# Designing an antibody against ISG20L2

The surface this antibody covers is a patch of loops and neighbouring helices on ISG20L2, a human exonuclease (UniProt Q9H9L3). Nothing here is measured: the structures are predicted, and each outcome comes from comparing how a model rates their interfaces.

Target sequence: PRKMVAIDCEMVGTGPKGHVSSLARCSIVNYNGDVLYDEYILPPCHIVDYRTRWSGIRKQHMVNATPFKIARGQILKILTGKIVVGHAIHNDFKALQYFHPKSLTRDTSHIPPLNRKADCPENATMSLKHLTKKLLNRDIQVGKSGHSSVEDAQATMELYKLVEVEWEEHLARNPP

Starting antibody variable domains: VH: QVQLVQSGAEVKKPGASVKVSCKASGYTFTDYYMHWVRQAPGQGLEWVGWINPDSGGTFYAQKFRGRVTMTRDTSISTAYMELSRLRSDDTAVYYCARGDWSYGYEFDLWGRGTLVTVSS VL: QAVLTQPPSVSGAPGQRVTISCTGSSSNIGAGYDVHWYQQLPGTAPKLLIYDNSNRPSGVPDRFSGSKSGTSASLAITGLQAEDEADYYCQSYDSSLSAWVFGGGTQLTVL

Predicted starting complex, target first:
């Protein structure tokens, strides 16, 4: 059996008018929710919009942040060969400039049985906050200080565990 | 109709540069990575790099770093590949090919190719 | 030298079955990355034939099939027809190179 990790990233705005999303924090937890990686990351280009209300990233976090190229290498070493769980995870991989095998990727925003457990339409894209409140009775992303990628990664792993047996069996019968 | 239309054949001398264009139609240009792949006469396929048309971000195969530049113009749904300091072994057909940037690793749509001939 | 290894040529008579192998390594196919297959008819661009190891795009006949096991993949063509005469390439992603990688290509001759 392959090892499983959950990932969550926070992005800042770069490029023209700050519209490009660039990686500024990444957290990775193991199956039990223990933190394997949690770093602030300095994008390789100028930050136009810290997006602090959602990202939690402030200018002071960038002073000693790990340069993107170095952080990317560290993160990819952790992800390689593992089942990686995330919420709308394609955005995290895009920010990492990384392509993880489809067969080893789990996206909690696209798991119909998880939506069903939350009394949500099976094909709807539900927020991590909503699913976590409904299924784990826990509030995340509270306040105006921005999201915690550690908290979000931990919540994502716990949500996946609720459907893990069913969904792993489904994927075995219906390879992606 | 969903298609990629490439610029015409080019003949260049060693040391020159070439810029090949690839115009997308029939789909949302910024939803897919654009890849460039070349094929020397009688040889196999060789991946050159990708551009994300949404962000303008690029990644090049190691062999081409320092000589290739990929750009795009989203207002006309067109991707470009420029290869500089051309050598005779750069003679090849250059293809653009679309890949899904979310989960797609397959190239499901290809241009017809642009022959670039480098001769002294 | 190609990262993925394919036989340079295979041949078969009309109606027969042929297979084309694609051998990778622990950094590509063995790392769990899917294999895709492309058909290239003479003088034309490659065309997606098989994606995600075994899926056929619309319009590809069911006599084309693919599989993956371990570090290798295979393309099978049954009921071989003259129009199948083409070059065939496998493709995957290699995490150590951070690159899409192709096999060297296999020339299929229909006898």

Binder residues are labelled heavy or light, and numbering runs sequentially along each chain. Each trial is built on the best design so far and compared with it.

## Trial 1

Q: What does light S95->I do in CDR-L3?

A: It scores far above the start and is kept. With serine, the model cannot place the antibody reliably. With isoleucine, it finds a pose in which this side chain rests against target Y98, suggesting that a larger nonpolar residue helps anchor the loop.

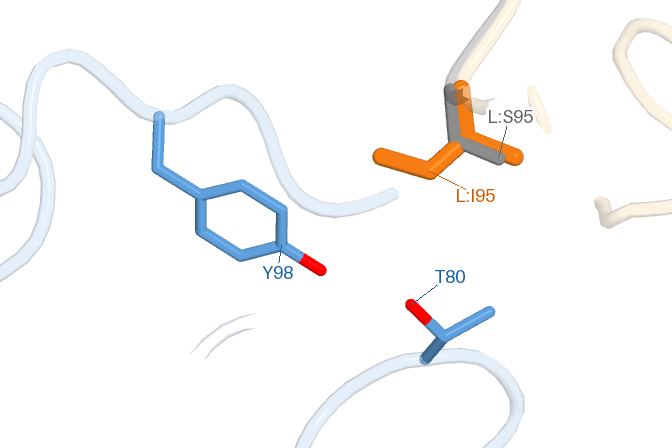
Light S95->I near target T80 and Y98, with the old side chain gray, the new one orange and target residues blue. Here and below, any dashes link polar atoms that lie close in one sampled model; the discussion ignores those that don't recur across predictions.

## Trial 2

Q: How does heavy W101->F + light I95->S fare?

A: It scores far below the best design so far and is discarded. Heavy W101, in CDR-H3, lies against target H90 and K94 beforehand, but the mutant has no dependable pose. The smaller ring cannot be judged alone, because light 95 also loses the isoleucine that meets target Y98.

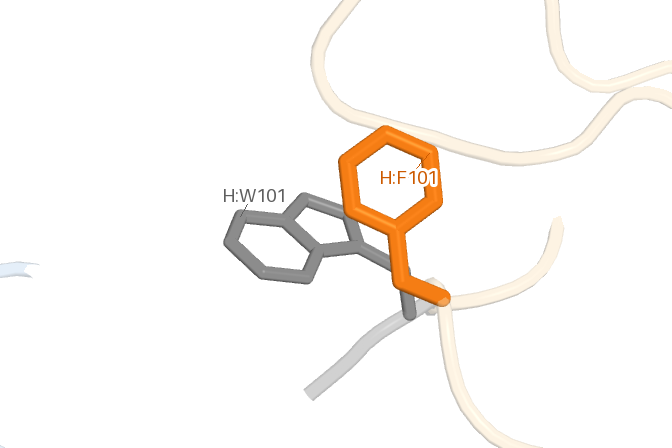
Heavy W101->F, with the old binder laid onto the new pose.

## Trial 3

Q: What comes of heavy G57->D + heavy W101->Y + light I95->S?

A: By the model, binding is far less likely, so none is kept. Heavy G57 only grazes target Q97, while the other replaced residues provide packing. The new placement is too uncertain to show what aspartate or tyrosine does.

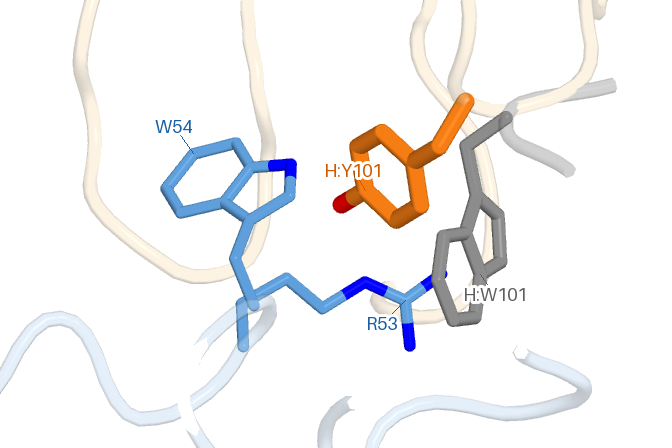
Heavy W101->Y near target R53 and W54, with the old binder laid onto the new pose.

## Trial 4

Q: And heavy W101->Y + light G32->D + light I95->S?

A: This set falls far below the best design so far and is dropped. Light G32 sits at the fringe of target P101 and S103, where aspartate would add bulk and charge. Without a reliable pose, the contacts cannot say whether that matters.

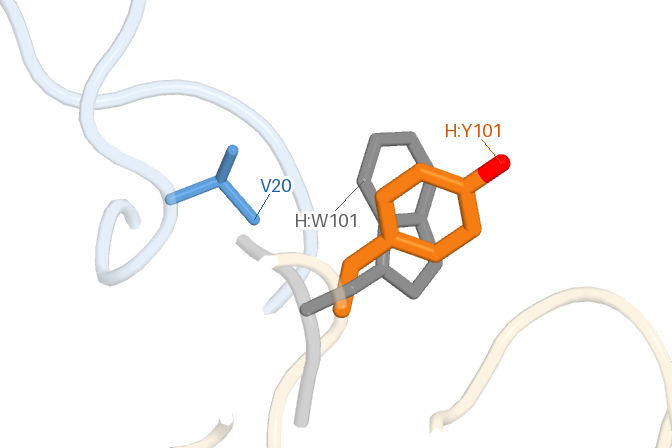
Heavy W101->Y near target V20, with the old binder laid onto the new pose.

## Trial 5

Q: What happens with heavy G57->D + light I95->S?

A: The pair scores far lower and is set aside. The model loses confidence in the pose even with heavy W101 present, so that tryptophan is apparently not enough to hold this variant in place.

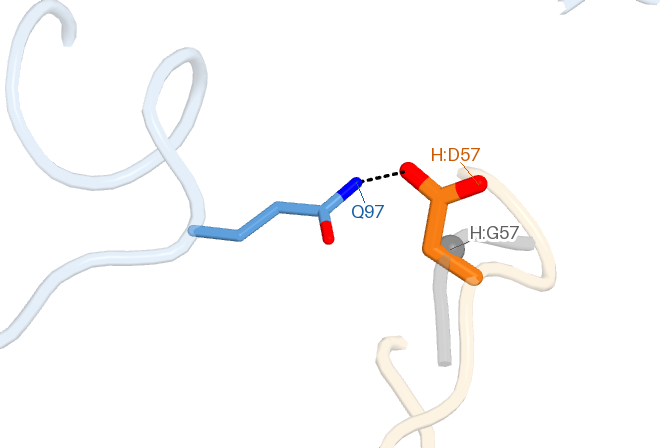
Heavy G57->D beside target Q97.

## Trial 6

Q: Where does heavy S102->D + light I95->S land?

A: Far below the trial 1 design, which stands. Heavy S102 brushes target H90 beforehand, and the mutant has no settled placement. Trials 2 to 6 all restore serine at light 95, making it the likeliest shared cause and leaving the accompanying mutations unjudged.

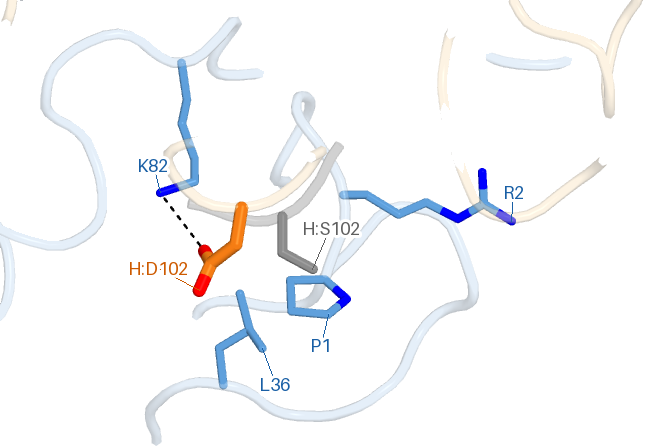
Heavy S102->D near target P1, R2, L36 and K82, with the old binder laid onto the new pose.

## Trial 7

Q: What follows from heavy N52->D + heavy R65->Q + heavy W101->Y + light I95->Y + light S98->E?

A: The model finds this design far more likely to bind, and every mutation carries forward. Heavy N52 hardly reaches target K94, whereas aspartate forms a salt bridge with it, as the unchanged heavy D54 now does too. Heavy Y101 packs against that lysine and adds a hydrogen bond that tryptophan lacks. Heavy S102 takes over the packing on target H90, and heavy Y33 leaves target K94.

Light E98 turns a faint contact with target R72 into a salt bridge. Light Y95 leans on target T80 instead of Y98, while heavy 65, in the framework, makes no lasting contact. Matching acids to the target's basic residues plausibly drives the gain, though no mutation is isolated.

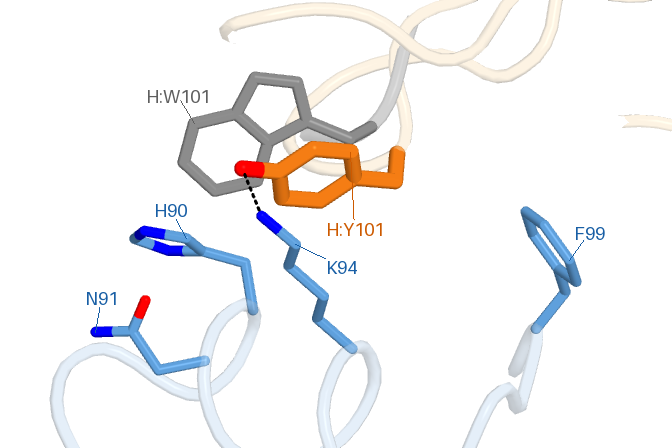
Heavy W101->Y among target H90, N91, K94 and F99.

## Trial 8

Q: How does light A31->W + light Y33->I play out in CDR-L1?

A: Predicted binding becomes far less likely, and the pair is dropped. Light Y33 hydrogen-bonds to the backbone of target F99 and lies along target F99, H100 and P101. Isoleucine has neither its hydroxyl nor its flat ring. Tryptophan may also crowd target P101 and L104, which light A31 just reaches. Either change could explain why the pose turns uncertain.

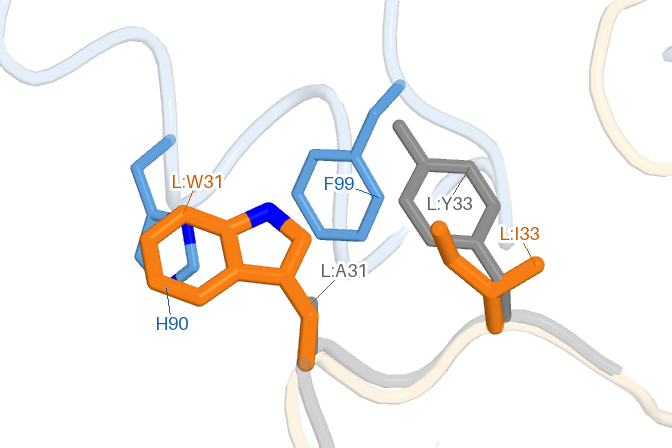
Light Y33->I + light A31->W near target H90 and F99, with the old binder laid onto the new pose.

## Trial 9

Q: What about heavy Q65->E + heavy Y105->W + light Y95->S?

A: It scores far below the best design so far and is not kept. Heavy Y105 sits against target F99 and hydrogen-bonds to the backbone of target H100, an arrangement tryptophan may not reproduce. But light 95 also loses the ring that meets target T80, and the unreliable pose cannot separate these effects.

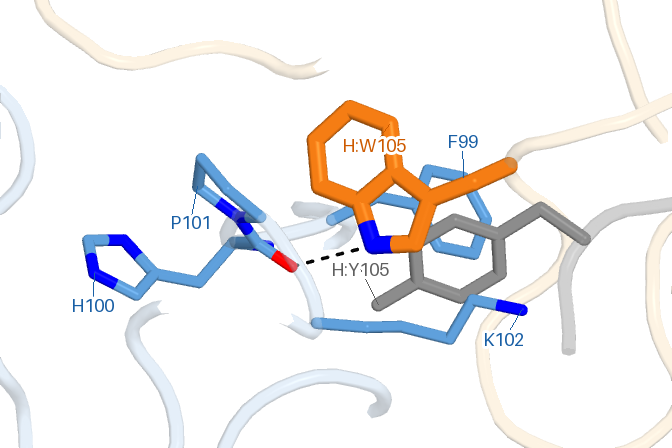
Heavy Y105->W beside target F99, H100, P101 and K102.

## Trial 10

Q: What is the effect of heavy Y33->L + heavy Y101->M + light E98->M?

A: The design scores lower and is discarded. The new side chains all find partners: heavy L33 meets target K94 as well as F99, heavy M101 meets target H90 and K94, and light M98 meets target R72 and L76. However, target R72 loses its salt bridge, and target K94 loses its hydrogen bond to heavy 101 and its bridge to heavy D54. Nonpolar packing seems a poor substitute around these charged residues.

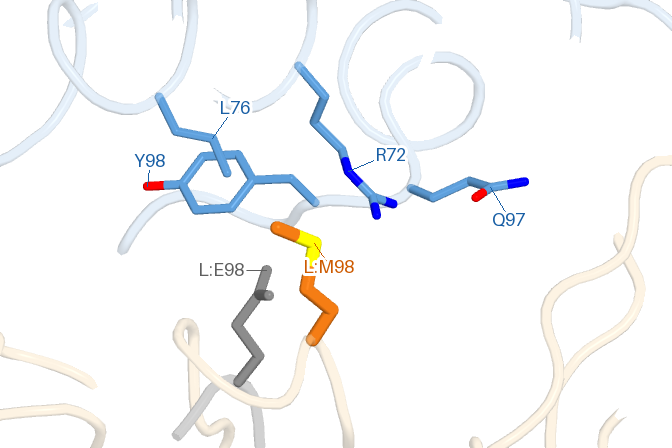
Light E98->M near target R72, L76, Q97 and Y98.

## Trial 11

Q: How does heavy Q65->E + heavy D100->G + light Y95->S compare?

A: It comes in far below the trial 7 design, which stays. Neither heavy residue steadily touches the target beforehand, although glycine could loosen CDR-H3. Once more, serine at light 95 accompanies a complex the model cannot place with confidence.

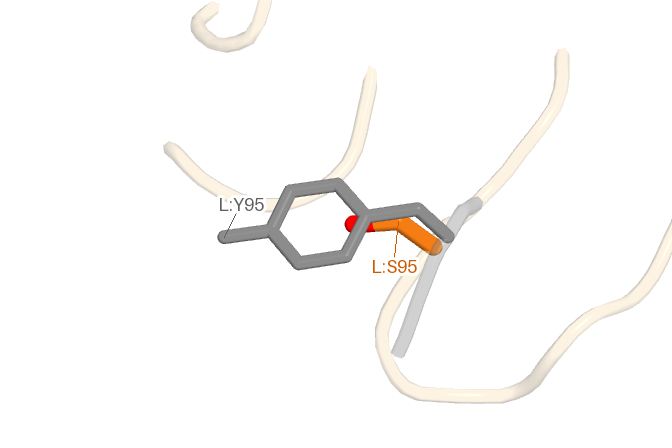
Light Y95->S, with the old binder laid onto the new pose.

## Trial 12

Q: What does heavy T28->S + heavy Q65->E + light H36->Y + light Y95->F bring?

A: It scores slightly above the best design so far and replaces it. Light F95 rests on target T80 as tyrosine does, so the hydroxyl appears dispensable. The other positions have no stable target contact before or after, leaving the small gain unexplained.

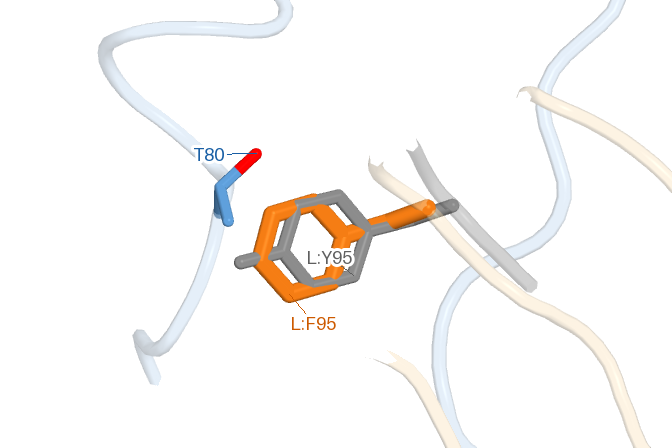
Light Y95->F beside target T80.

## Trial 13

Q: How does the model rate heavy S28->T + heavy S55->A?

A: As less likely to bind, so the pair is dropped. Heavy S55 packs against target V20, which alanine only skims, while heavy 28 stays off the interface. Elsewhere, light G32 loses its backbone hydrogen bond to target S103. These losses may outweigh the extra packing gained by heavy Y101 and Y105.

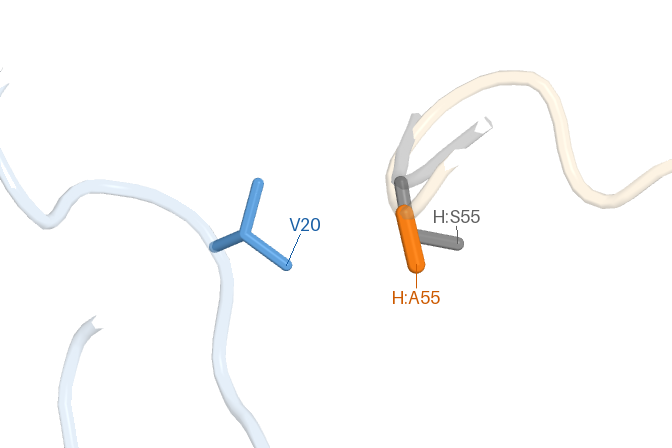
Heavy S55->A beside target V20.

## Trial 14

Q: What results from heavy S28->T + heavy D31->N + heavy S102->A + light F95->I?

A: This set scores above the best design so far and carries forward. Light 95 shifts its packing from target T80 to Y98, and heavy A102 keeps serine's contact with target H90 using only a methyl group. Heavy 28 and 31 make no steady contact. A better nonpolar fit is plausible, but no single mutation can take the credit.

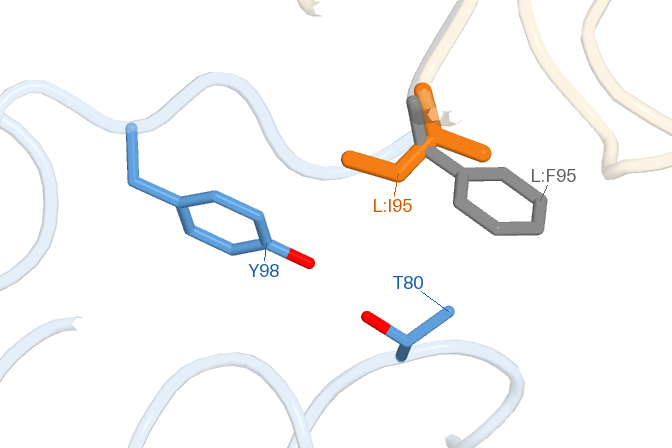
Light F95->I near target T80 and Y98.

## Trial 15

Q: Where does light G32->A + light N55->K lead?

A: To a design more likely to bind, by the model, and both mutations are kept. Light 32 trades a backbone hydrogen bond to target S103 for packing against target P101 and L104, nonpolar neighbours that suit a methyl group. Light K55 grazes target P175 and P176, where asparagine grazes only the latter. Alanine makes the clearer contact change, but it is not tested alone.

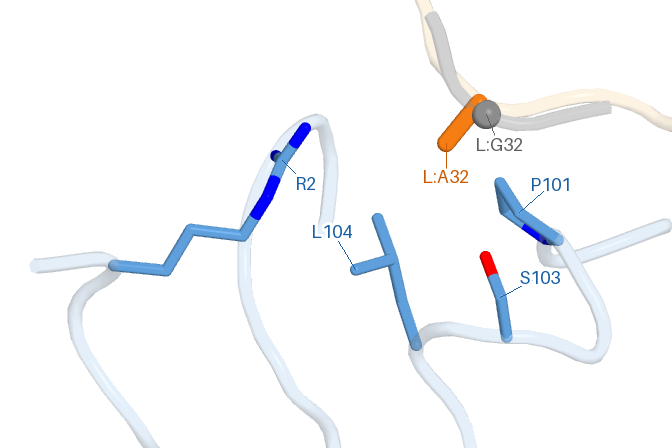
Light G32->A among target R2, P101, S103 and L104.

## Trial 16

Q: What does light E98->T do?

A: It scores below the best design so far, so glutamate stays. Short, neutral threonine cannot form the salt bridge to target R72 and scarcely reaches it or target L76. New packing by heavy F59 and Y105 does not compensate. As a lone mutation, this gives direct support for the modelled value of the charge pair.

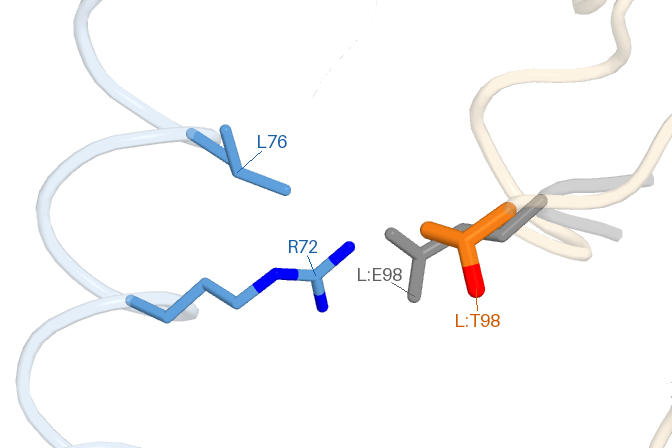
Light E98->T near target R72 and L76.

## The resulting design

The overall best is the trial 15 design, which scores far above the start and has a confidently predicted interface. Relative to the start, it carries heavy D31->N + N52->D + R65->E + W101->Y + S102->A and light G32->A + H36->Y + N55->K + S95->I + S98->E.

Final sequence: VH: QVQLVQSGAEVKKPGASVKVSCKASGYTFTNYYMHWVRQAPGQGLEWVGWIDPDSGGTFYAQKFEGRVTMTRDTSISTAYMELSRLRSDDTAVYYCARGDYAYGYEFDLWGRGTLVTVSS VL: QAVLTQPPSVSGAPGQRVTISCTGSSSNIGAAYDVYWYQQLPGTAPKLLIYDNSKRPSGVPDRFSGSKSGTSASLAITGLQAEDEADYYCQSYDISLEAWVFGGGTQLTVL

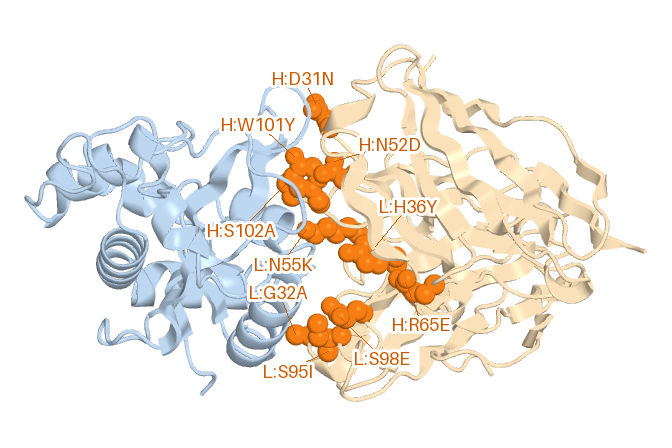
The whole final complex, with the target pale blue, the binder pale orange and side chains that differ from the start as orange spheres.

## What this target wants

The predictions favor aromatic side chains around target F99, supplied by heavy Y33, W50 and Y105 and light Y33, Y93 and W100. Light Y33 and heavy Y105 also hydrogen-bond to the target backbone. Around this core, they favor acids facing basic residues: heavy D52 and D54 at target K94, light E98 at target R72, and light D52 at target K102.

Light 95 needs a sizeable hydrophobic side chain against target T80 or Y98, and isoleucine, tyrosine and phenylalanine all serve in the model. With less certainty, since they are tested in groups, the predictions favor tyrosine at heavy 101, serine at heavy 55, and alanine at heavy 102 and light 32.

They argue against serine at light 95, against trading salt bridges for nonpolar contact, and against adding bulk at light 31 while removing the ring of light Y33.